# Nanobody edits against a PqqD family protein

The target is a PqqD family protein from Streptomycetaceae.

Target sequence: MLTVAPGVHHAHVGGQTAILNVGTGRWVMLDPAASRIWQAIVLRGGVEGLAEEIAIPSGADTAAVHRAIGAAVNGMVDRGLLTDPGALRVRRPWRRKGGGR

Starting nanobody, numbered sequentially along the chain: QVQLVESGGGLVQAGGSLRLSCAASGRTSSIEAMGWFRQAQGKEREFVATILFSGSITYYTNSVKGRFTISRDDATNTVYLQMNSLKPEDTAIYYCAAQERDYISGFGGSPSLDYWGQGTQVTVSS

This is the structural model for those sequences.
């Protein structure tokens, strides 16, 4: 189950979502597709079924939508916006990636 | 390449005020946010305040809310930190930081670069 990390805040700017991670002091902008993914995680704790919800009405390739969602989620995790529950997902070996640059 | 130059630090009595400035120069059109961090002796660097240029959205760490104000002068690419009601606990080296646009899309995003100033000392005597 994916959850929003502590110290994460969002704002709506010009039709886009901007997210601040207070721990790193960094902002990131989400496009509309990434915003939809973010909202699913915030509201439902994950992205289960989301690829089908997107792909079936539009006739898009479900596997391609799955990959796009995965890439966006990884970007959110890498930026410290989400916590990865436990170590059940593919986890970087012991080396800490840290929020600092 | 972007360069950040801080100024305005110094020694002040508790209850006093200082205004820090951070001027950005170079290839600044890619910068979308600036902020202030501080590091007290023996402690980790901590977030103080930030301003997102788009929409002029500001955020402050709790210990400075109501006392510090971050602002931006678009014409000069300068960001200010007005520090009022200063306390000895505010004593630290204050660093300006600038962030290029960072973006997540359904098609992937681009990594971004951060820039840091040299730091300016603020000392608040009791």
């Amino acid at each position: 189950m994916l959850t929003v990390a502590p110290g994460v805040h969002h704002a709506h700017v010009g039709g886009q979502t901007a997210i601040l991670n207070v721990g790193t002091g960094r902002w990131v902008m989400l496009d509309p597709a990434a915003s939809r993914i973010w909202q699913a995680i915030v509201l439902r704790g994950g992205v289960e079924g989301l690829a089908e919800e997107i792909a079936i009405p539009s006739g898009a390739d479900t596997a391609a939508v799955h990959r796009a969602i995965g890439a966006a989620v990884n970007g959110m995790v890498d930026r410290g916006l989400l916590t990865d529950p436990g170590a059940l997902r593919v986890r970087r070996p012991w080396r800490r990636k840290g929020g600092g640059r | 390449q972007v360069q950040l130059v801080e100024s305005g630090g110094g020694l002040v009595q508790a209850g006093g005020s200082l205004r820090l400035s951070c001027a950005a120069s170079g290839r600044t059109s890619s910068i979308e946010a600036m902020g202030w961090f501080r590091q007290a002796q023996g402690k980790e660097r901590e977030f103080v305040a930030t301003i997102l240029f788009s929409g002029s959205i500001t955020y402050y760490t709790n210990s400075v809310k109501g006392r510090f104000t971050i602002s931006r002068d678009d014409a000069t690419n300068t960001v200010y930190l007005q520090m009022n009601s200063l306390k000895p606990e505010d004593t630290a080296i204050y660093y300006c930081a600038a962030q290029e646009r960072d973006y997540i899309s359904g098609f992937g995003g681009s990594p971004s670069l951060d820039y840091w100033g040299q730091g300016t000392q603020v000392t608040v005597s009791s």

All structures and binding outcomes here are computer predictions, not laboratory measurements.

1. What does I57L+S112P do to the starting nanobody? The mutant outperforms it in silico and becomes the template, the design on which further edits are made. In CDR2, L57 keeps the hydrophobic contact with target V13 and W27 but loses A11. In CDR3, S112 hydrogen-bonds to target R26, whereas P112 bonds through its backbone and also rests against the arginine. Proline may steady the loop, though either edit could explain the gain.

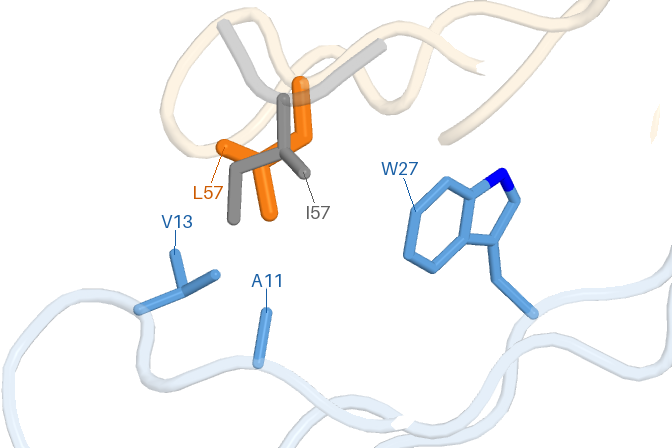
I57L beside target A11, V13 and W27, with the old side chain gray, the new one orange and target residues blue. Only one of the repeated predictions is pictured each time, with dashes for its possible hydrogen bonds; the discussion ignores those that don't recur across predictions.

2. How does S54G+S105P compare with the template? It ranks far lower, and the model cannot place it reliably. Template S54 only grazes target V13, and S105 only grazes D31, A34 and A72. Such faint contacts explain little, so the cause may lie in the backbone: glycine could loosen CDR2, or proline distort CDR3.

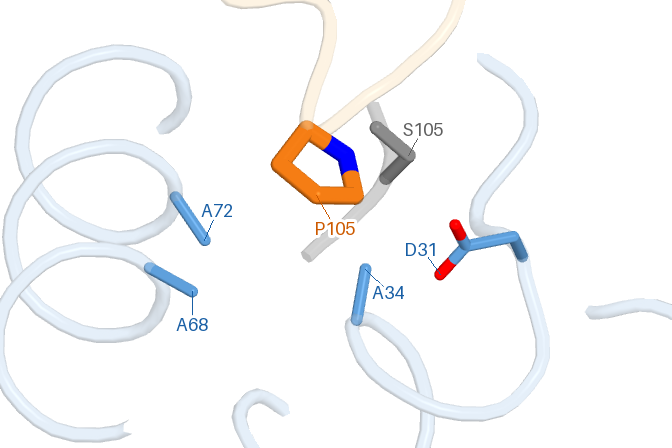
S105P with target D31, A34, A68 and A72.

3. What follows from S110W+P111D in CDR3? Predicted affinity is lower. W110, for all its bulk, merely brushes target R79, as the serine does. Template P111 lies against R79, while D111 instead forms a salt bridge with R95 near the target's C-terminus. A new charge pair does not guarantee a better design.

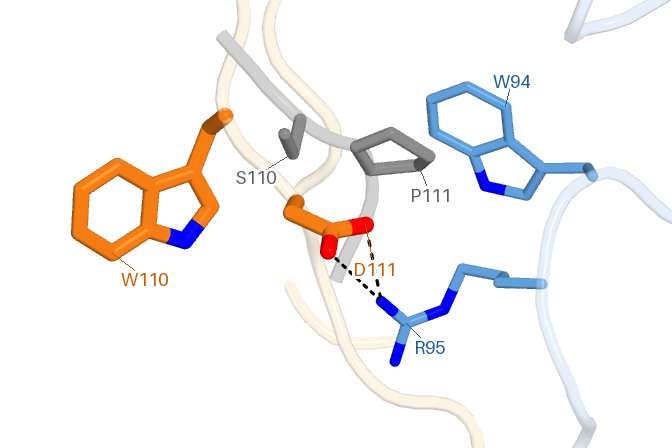
S110W+P111D with target W94 and R95, the old binder overlaid on the new pose.

4. Where does P111G+L113Y rank? It comes out far behind in the prediction, with no dependable binding arrangement. Glycine removes the ring that meets target R79 and frees the backbone, while tyrosine adds bulk where L113 hardly reaches target R26. Either change might unsettle CDR3.

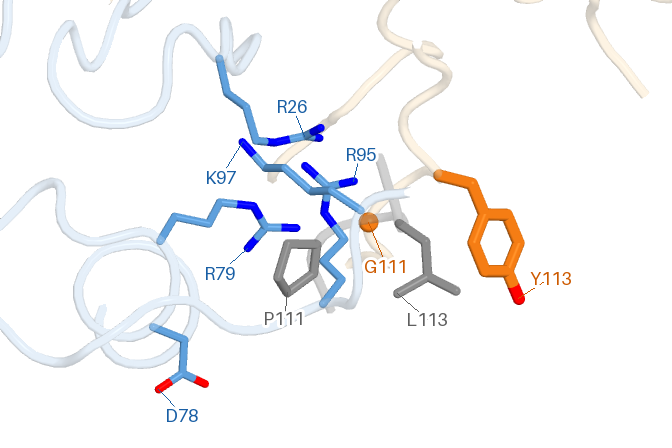
P111G+L113Y with target R26, D78, R79, R95 and K97.

5. How does the model respond to L57K+G109D? The modelled interaction gets much weaker, and the mutant's placement is uncertain. Lysine brings a charge to the spot where L57 touches target V13 and W27, probably a poor match for those nonpolar side chains. Aspartate may also disturb the backbone hydrogen bond from G109 to target R79.

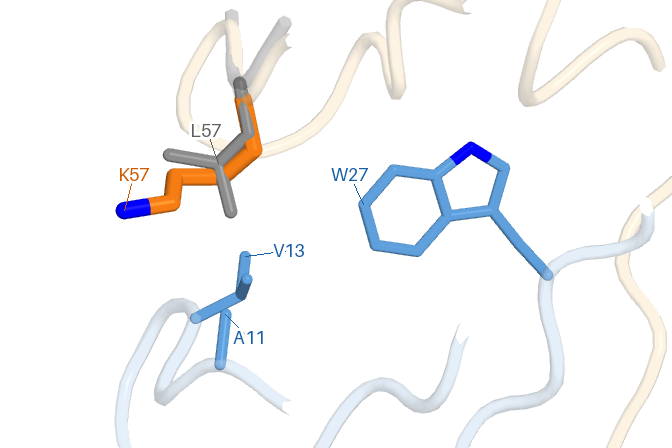
L57K with target A11, V13 and W27.

6. What is the effect of I104L+G108R? The ranking is essentially unchanged, and the template stays. Binder I104 nestles among target V28, L30, A72, G75, M76 and R79. Leucine keeps its backbone hydrogen bonds to M29 and D31 but loses V28, A72 and R79. Where G108 only skims target A71, R108 contacts A71 and N74 and forms a salt bridge with D78. The gain and loss may cancel.

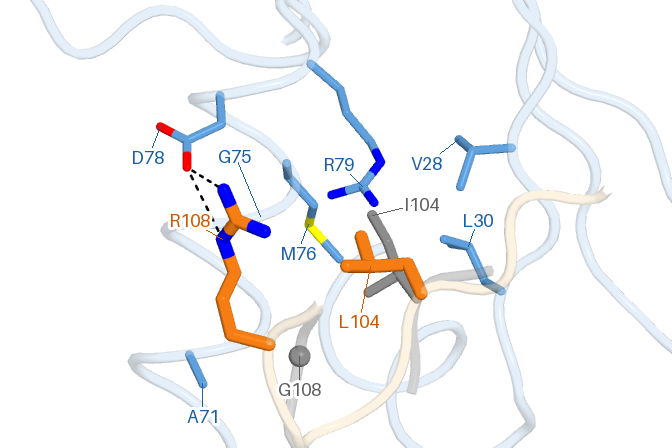
I104L+G108R with target V28, L30, A71, G75, M76, D78 and R79.

7. How does A33M+Y103L fare? This mutant underperforms in silico. In CDR1, methionine meets target W27 just as alanine does, gaining no new partner. In CDR3, L103 keeps the tyrosine's contacts with target M29 and D31 and adds L30, but cannot hydrogen-bond to Q16. That lost bond, or crowding by M33, could account for the drop.

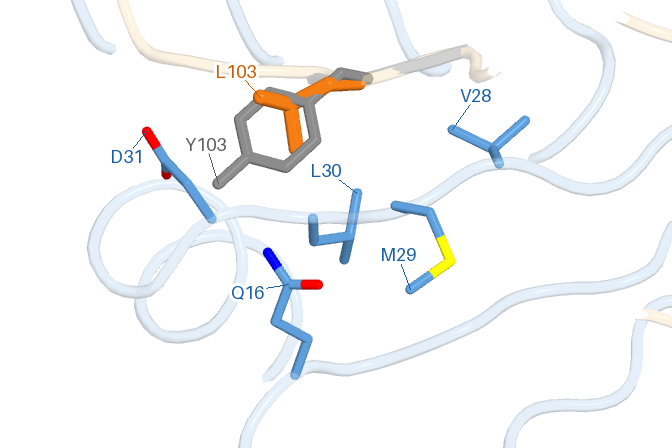
Y103L with target Q16, V28, M29, L30 and D31.

8. What happens with L57E+Q99L? Predicted affinity is much lower, and no convincing complex emerges. Glutamate, like lysine earlier, puts a charge beside target V13 and W27. Template Q99 in CDR3 lies along target R26 and W27 and hydrogen-bonds to the W27 backbone, which a leucine side chain cannot do. Both edits plausibly contribute.

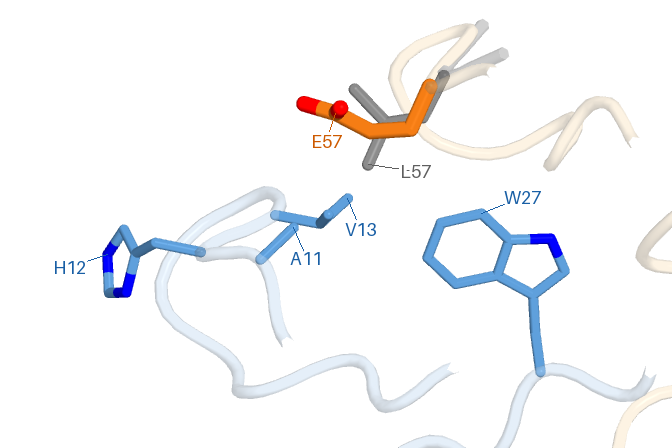
L57E with target A11, H12, V13 and W27.

9. What does the prediction make of D102E+F107I? It ranks far lower, without a trustworthy position on the target. Template D102 forms salt bridges with target R26 and R79, touches V28 and pairs its backbone with M29. Glutamate keeps the charge but is longer, which may spoil that fit. F107 scarcely meets target A71, though replacing it could affect the loop's shape.

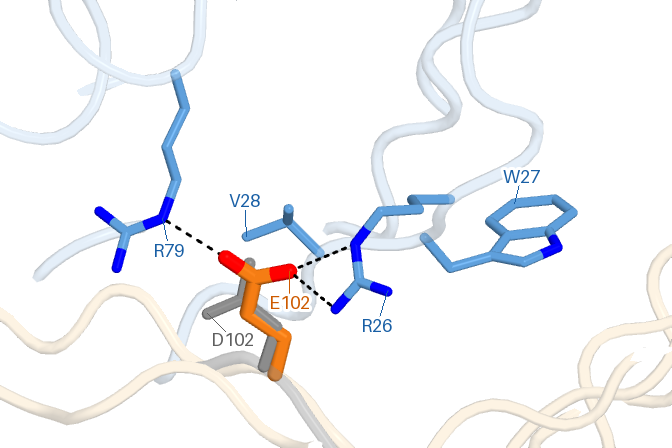
D102E with target R26, W27, V28 and R79.

10. How does S105D+P111T compare? It comes out about level in the prediction and is not carried forward. D105, like the serine, stays at the fringe of target D31 and A72. T111 gives up the proline's contact with target R79 and only brushes R95, but the backbone of binder G108 gains a hydrogen bond to R79. That may compensate, so proline at 111 appears replaceable in some settings.

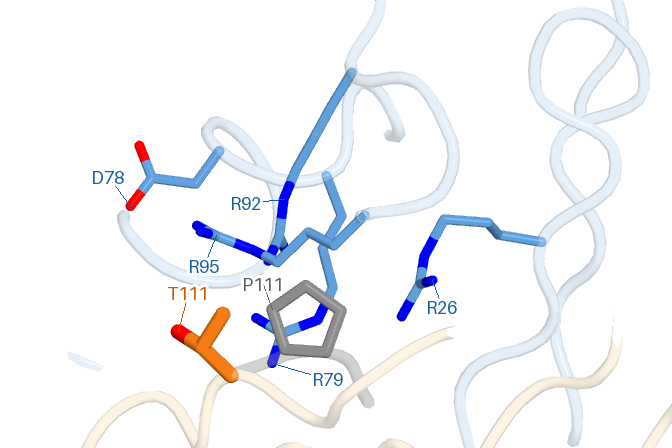
P111T with target R26, D78, R79, R92 and R95.

11. What comes of G108M+P111Y? The mutant underperforms badly in silico, and its docking is unresolved. Both edits add bulk, one near target A71 and the other at R79. Since a mutant with a long arginine at 108 holds level, the tyrosine is the likelier problem, although this pair cannot establish that.

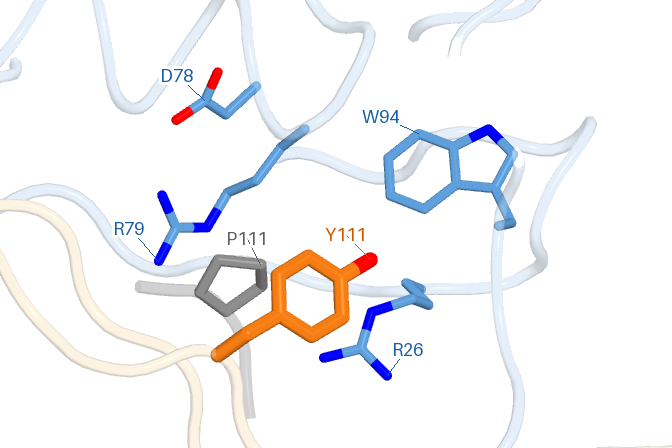
P111Y with target R26, D78, R79 and W94.

12. Where does F107K+G109S stand? The modelled interaction gets stronger, and this mutant becomes the template. K107 makes only glancing contact with target A71, as phenylalanine does, and lysine may suit a position so little engaged. S109 hydrogen-bonds to target R79, which the glycine reaches through its backbone. The small polar side chain may hold the arginine better, but neither edit is tested alone.

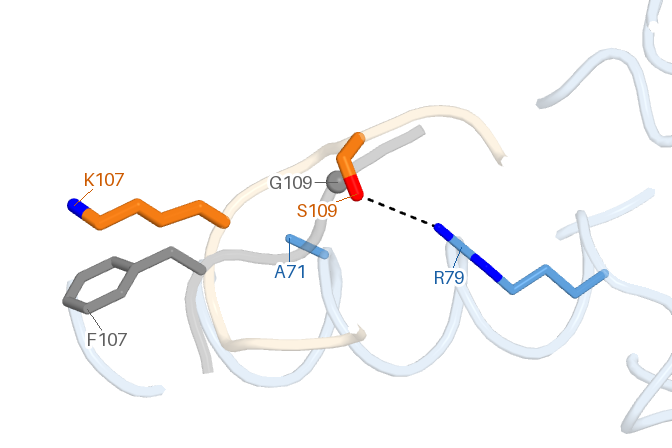
F107K+G109S with target A71 and R79.

13. What does Q99V+D102W do to this template? It falls far behind in the prediction, with no credible bound structure. Valine lacks the amide with which Q99 bonds to the backbone of target W27. Tryptophan replaces the charge that pairs D102 with target R79 and may be too large beside V28. Losing these polar links is a plausible cause.

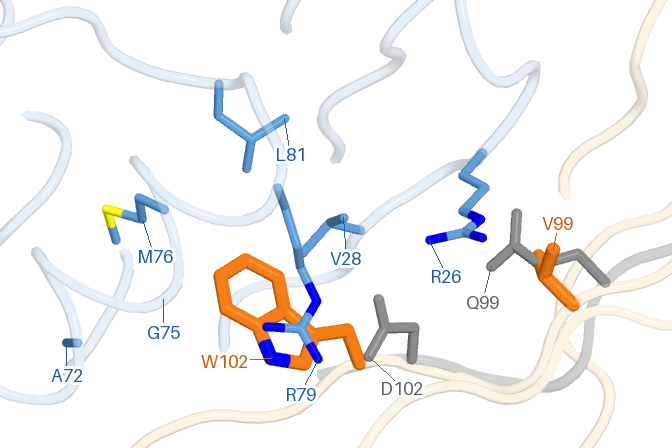
Q99V+D102W with target R26, V28, A72, G75, M76, R79 and L81.

14. How does S109D+S110N rank? It ranks lower. Aspartate might seem a natural partner for target R79, yet D109 loses the serine's hydrogen bond and hardly reaches the arginine. N110 stays as peripheral as S110, and binder P111 also loses touch with R79. Local geometry seems to matter more here than opposite charges.

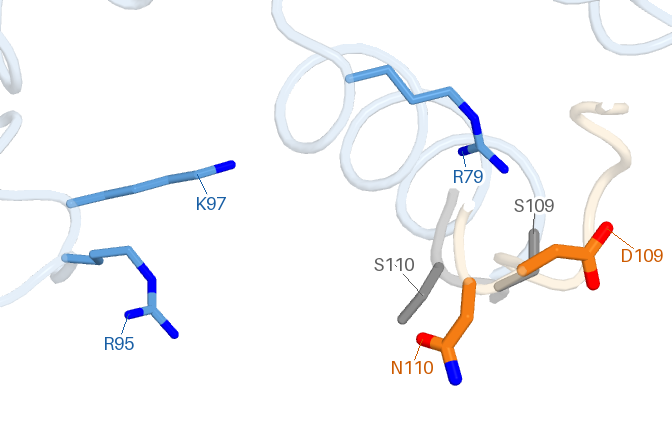
S109D+S110N with target R79, R95 and K97.

15. What results from D102Q+S105Y? Predicted affinity is lower, and the nanobody shifts on the target. Neutral Q102 makes no lasting contact, losing the aspartate's links to target V28, M29 and R79. Y105 grazes R79 instead of D31, A34 and A72. Binder I104 loses A72 and its backbone bond to D31, and S109 loses its bond to R79. A new contact between binder L113 and target R26 apparently cannot make up for this.

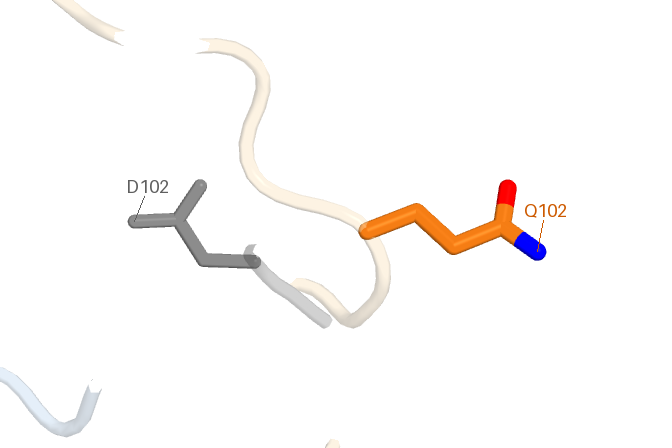
D102Q with the old binder overlaid on the new pose and no target residue near enough to draw.

16. How does E32D+G55L perform? It comes out ahead in the prediction and becomes the template. Neither glutamate nor aspartate at CDR1 position 32 makes sustained contact with the target. In CDR2, G55 just skims target V13, whereas L55 settles against M29, and binder I104 also picks up G75. The added hydrophobic contact is the likelier explanation, though an indirect effect of E32D remains possible.

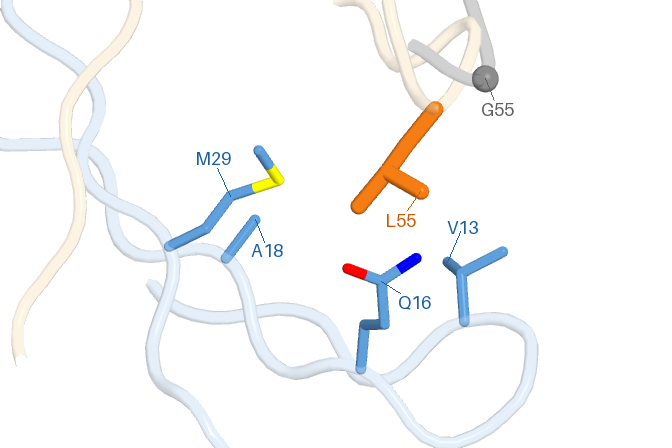
G55L with target V13, Q16, A18 and M29.

The best design overall carries E32D+G55L+I57L+F107K+G109S+S112P. It ranks far higher than the starting nanobody, and its interface is predicted with confidence.

Final sequence: QVQLVESGGGLVQAGGSLRLSCAASGRTSSIDAMGWFRQAQGKEREFVATILFSLSLTYYTNSVKGRFTISRDDATNTVYLQMNSLKPEDTAIYYCAAQERDYISGKGSSPPLDYWGQGTQVTVSS

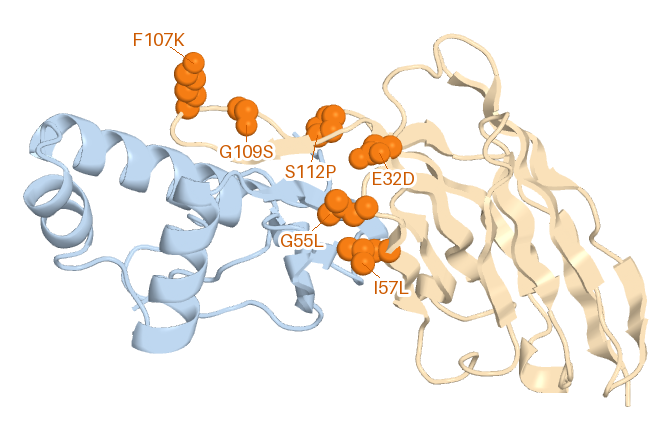
The final complex, with the target pale blue, the binder pale orange and the side chains changed from the start as orange spheres.

Along the target's strands, the predictions favor largely nonpolar cover. Binder A33, T50, L52 and L57 surround target W27, and L55 and Y103 meet M29. Framework F37 and F47 cover the stretch around target V22 to G25, while binder Y59 and T50 hydrogen-bond to H9 and W27 respectively.

In CDR3, the predictions favor glutamine at 99 to bond with the target's W27 backbone, and a short, acidic aspartate at 102 for R79. Position 104 suits a branched hydrophobic residue, with isoleucine reaching more of the target than leucine, and the backbones of 102 and 104 pair with target M29 and D31. Binder S109 and P111 also hold target R79, while P112 and the acidic D114 engage R26.

The predictions argue against a charge at binder position 57, a hydrophobic residue at 99, a longer or neutral residue at 102, aspartate at 109, and glycine, aspartate or tyrosine at 111. Because every edit is tested with a partner, these preferences remain inferences.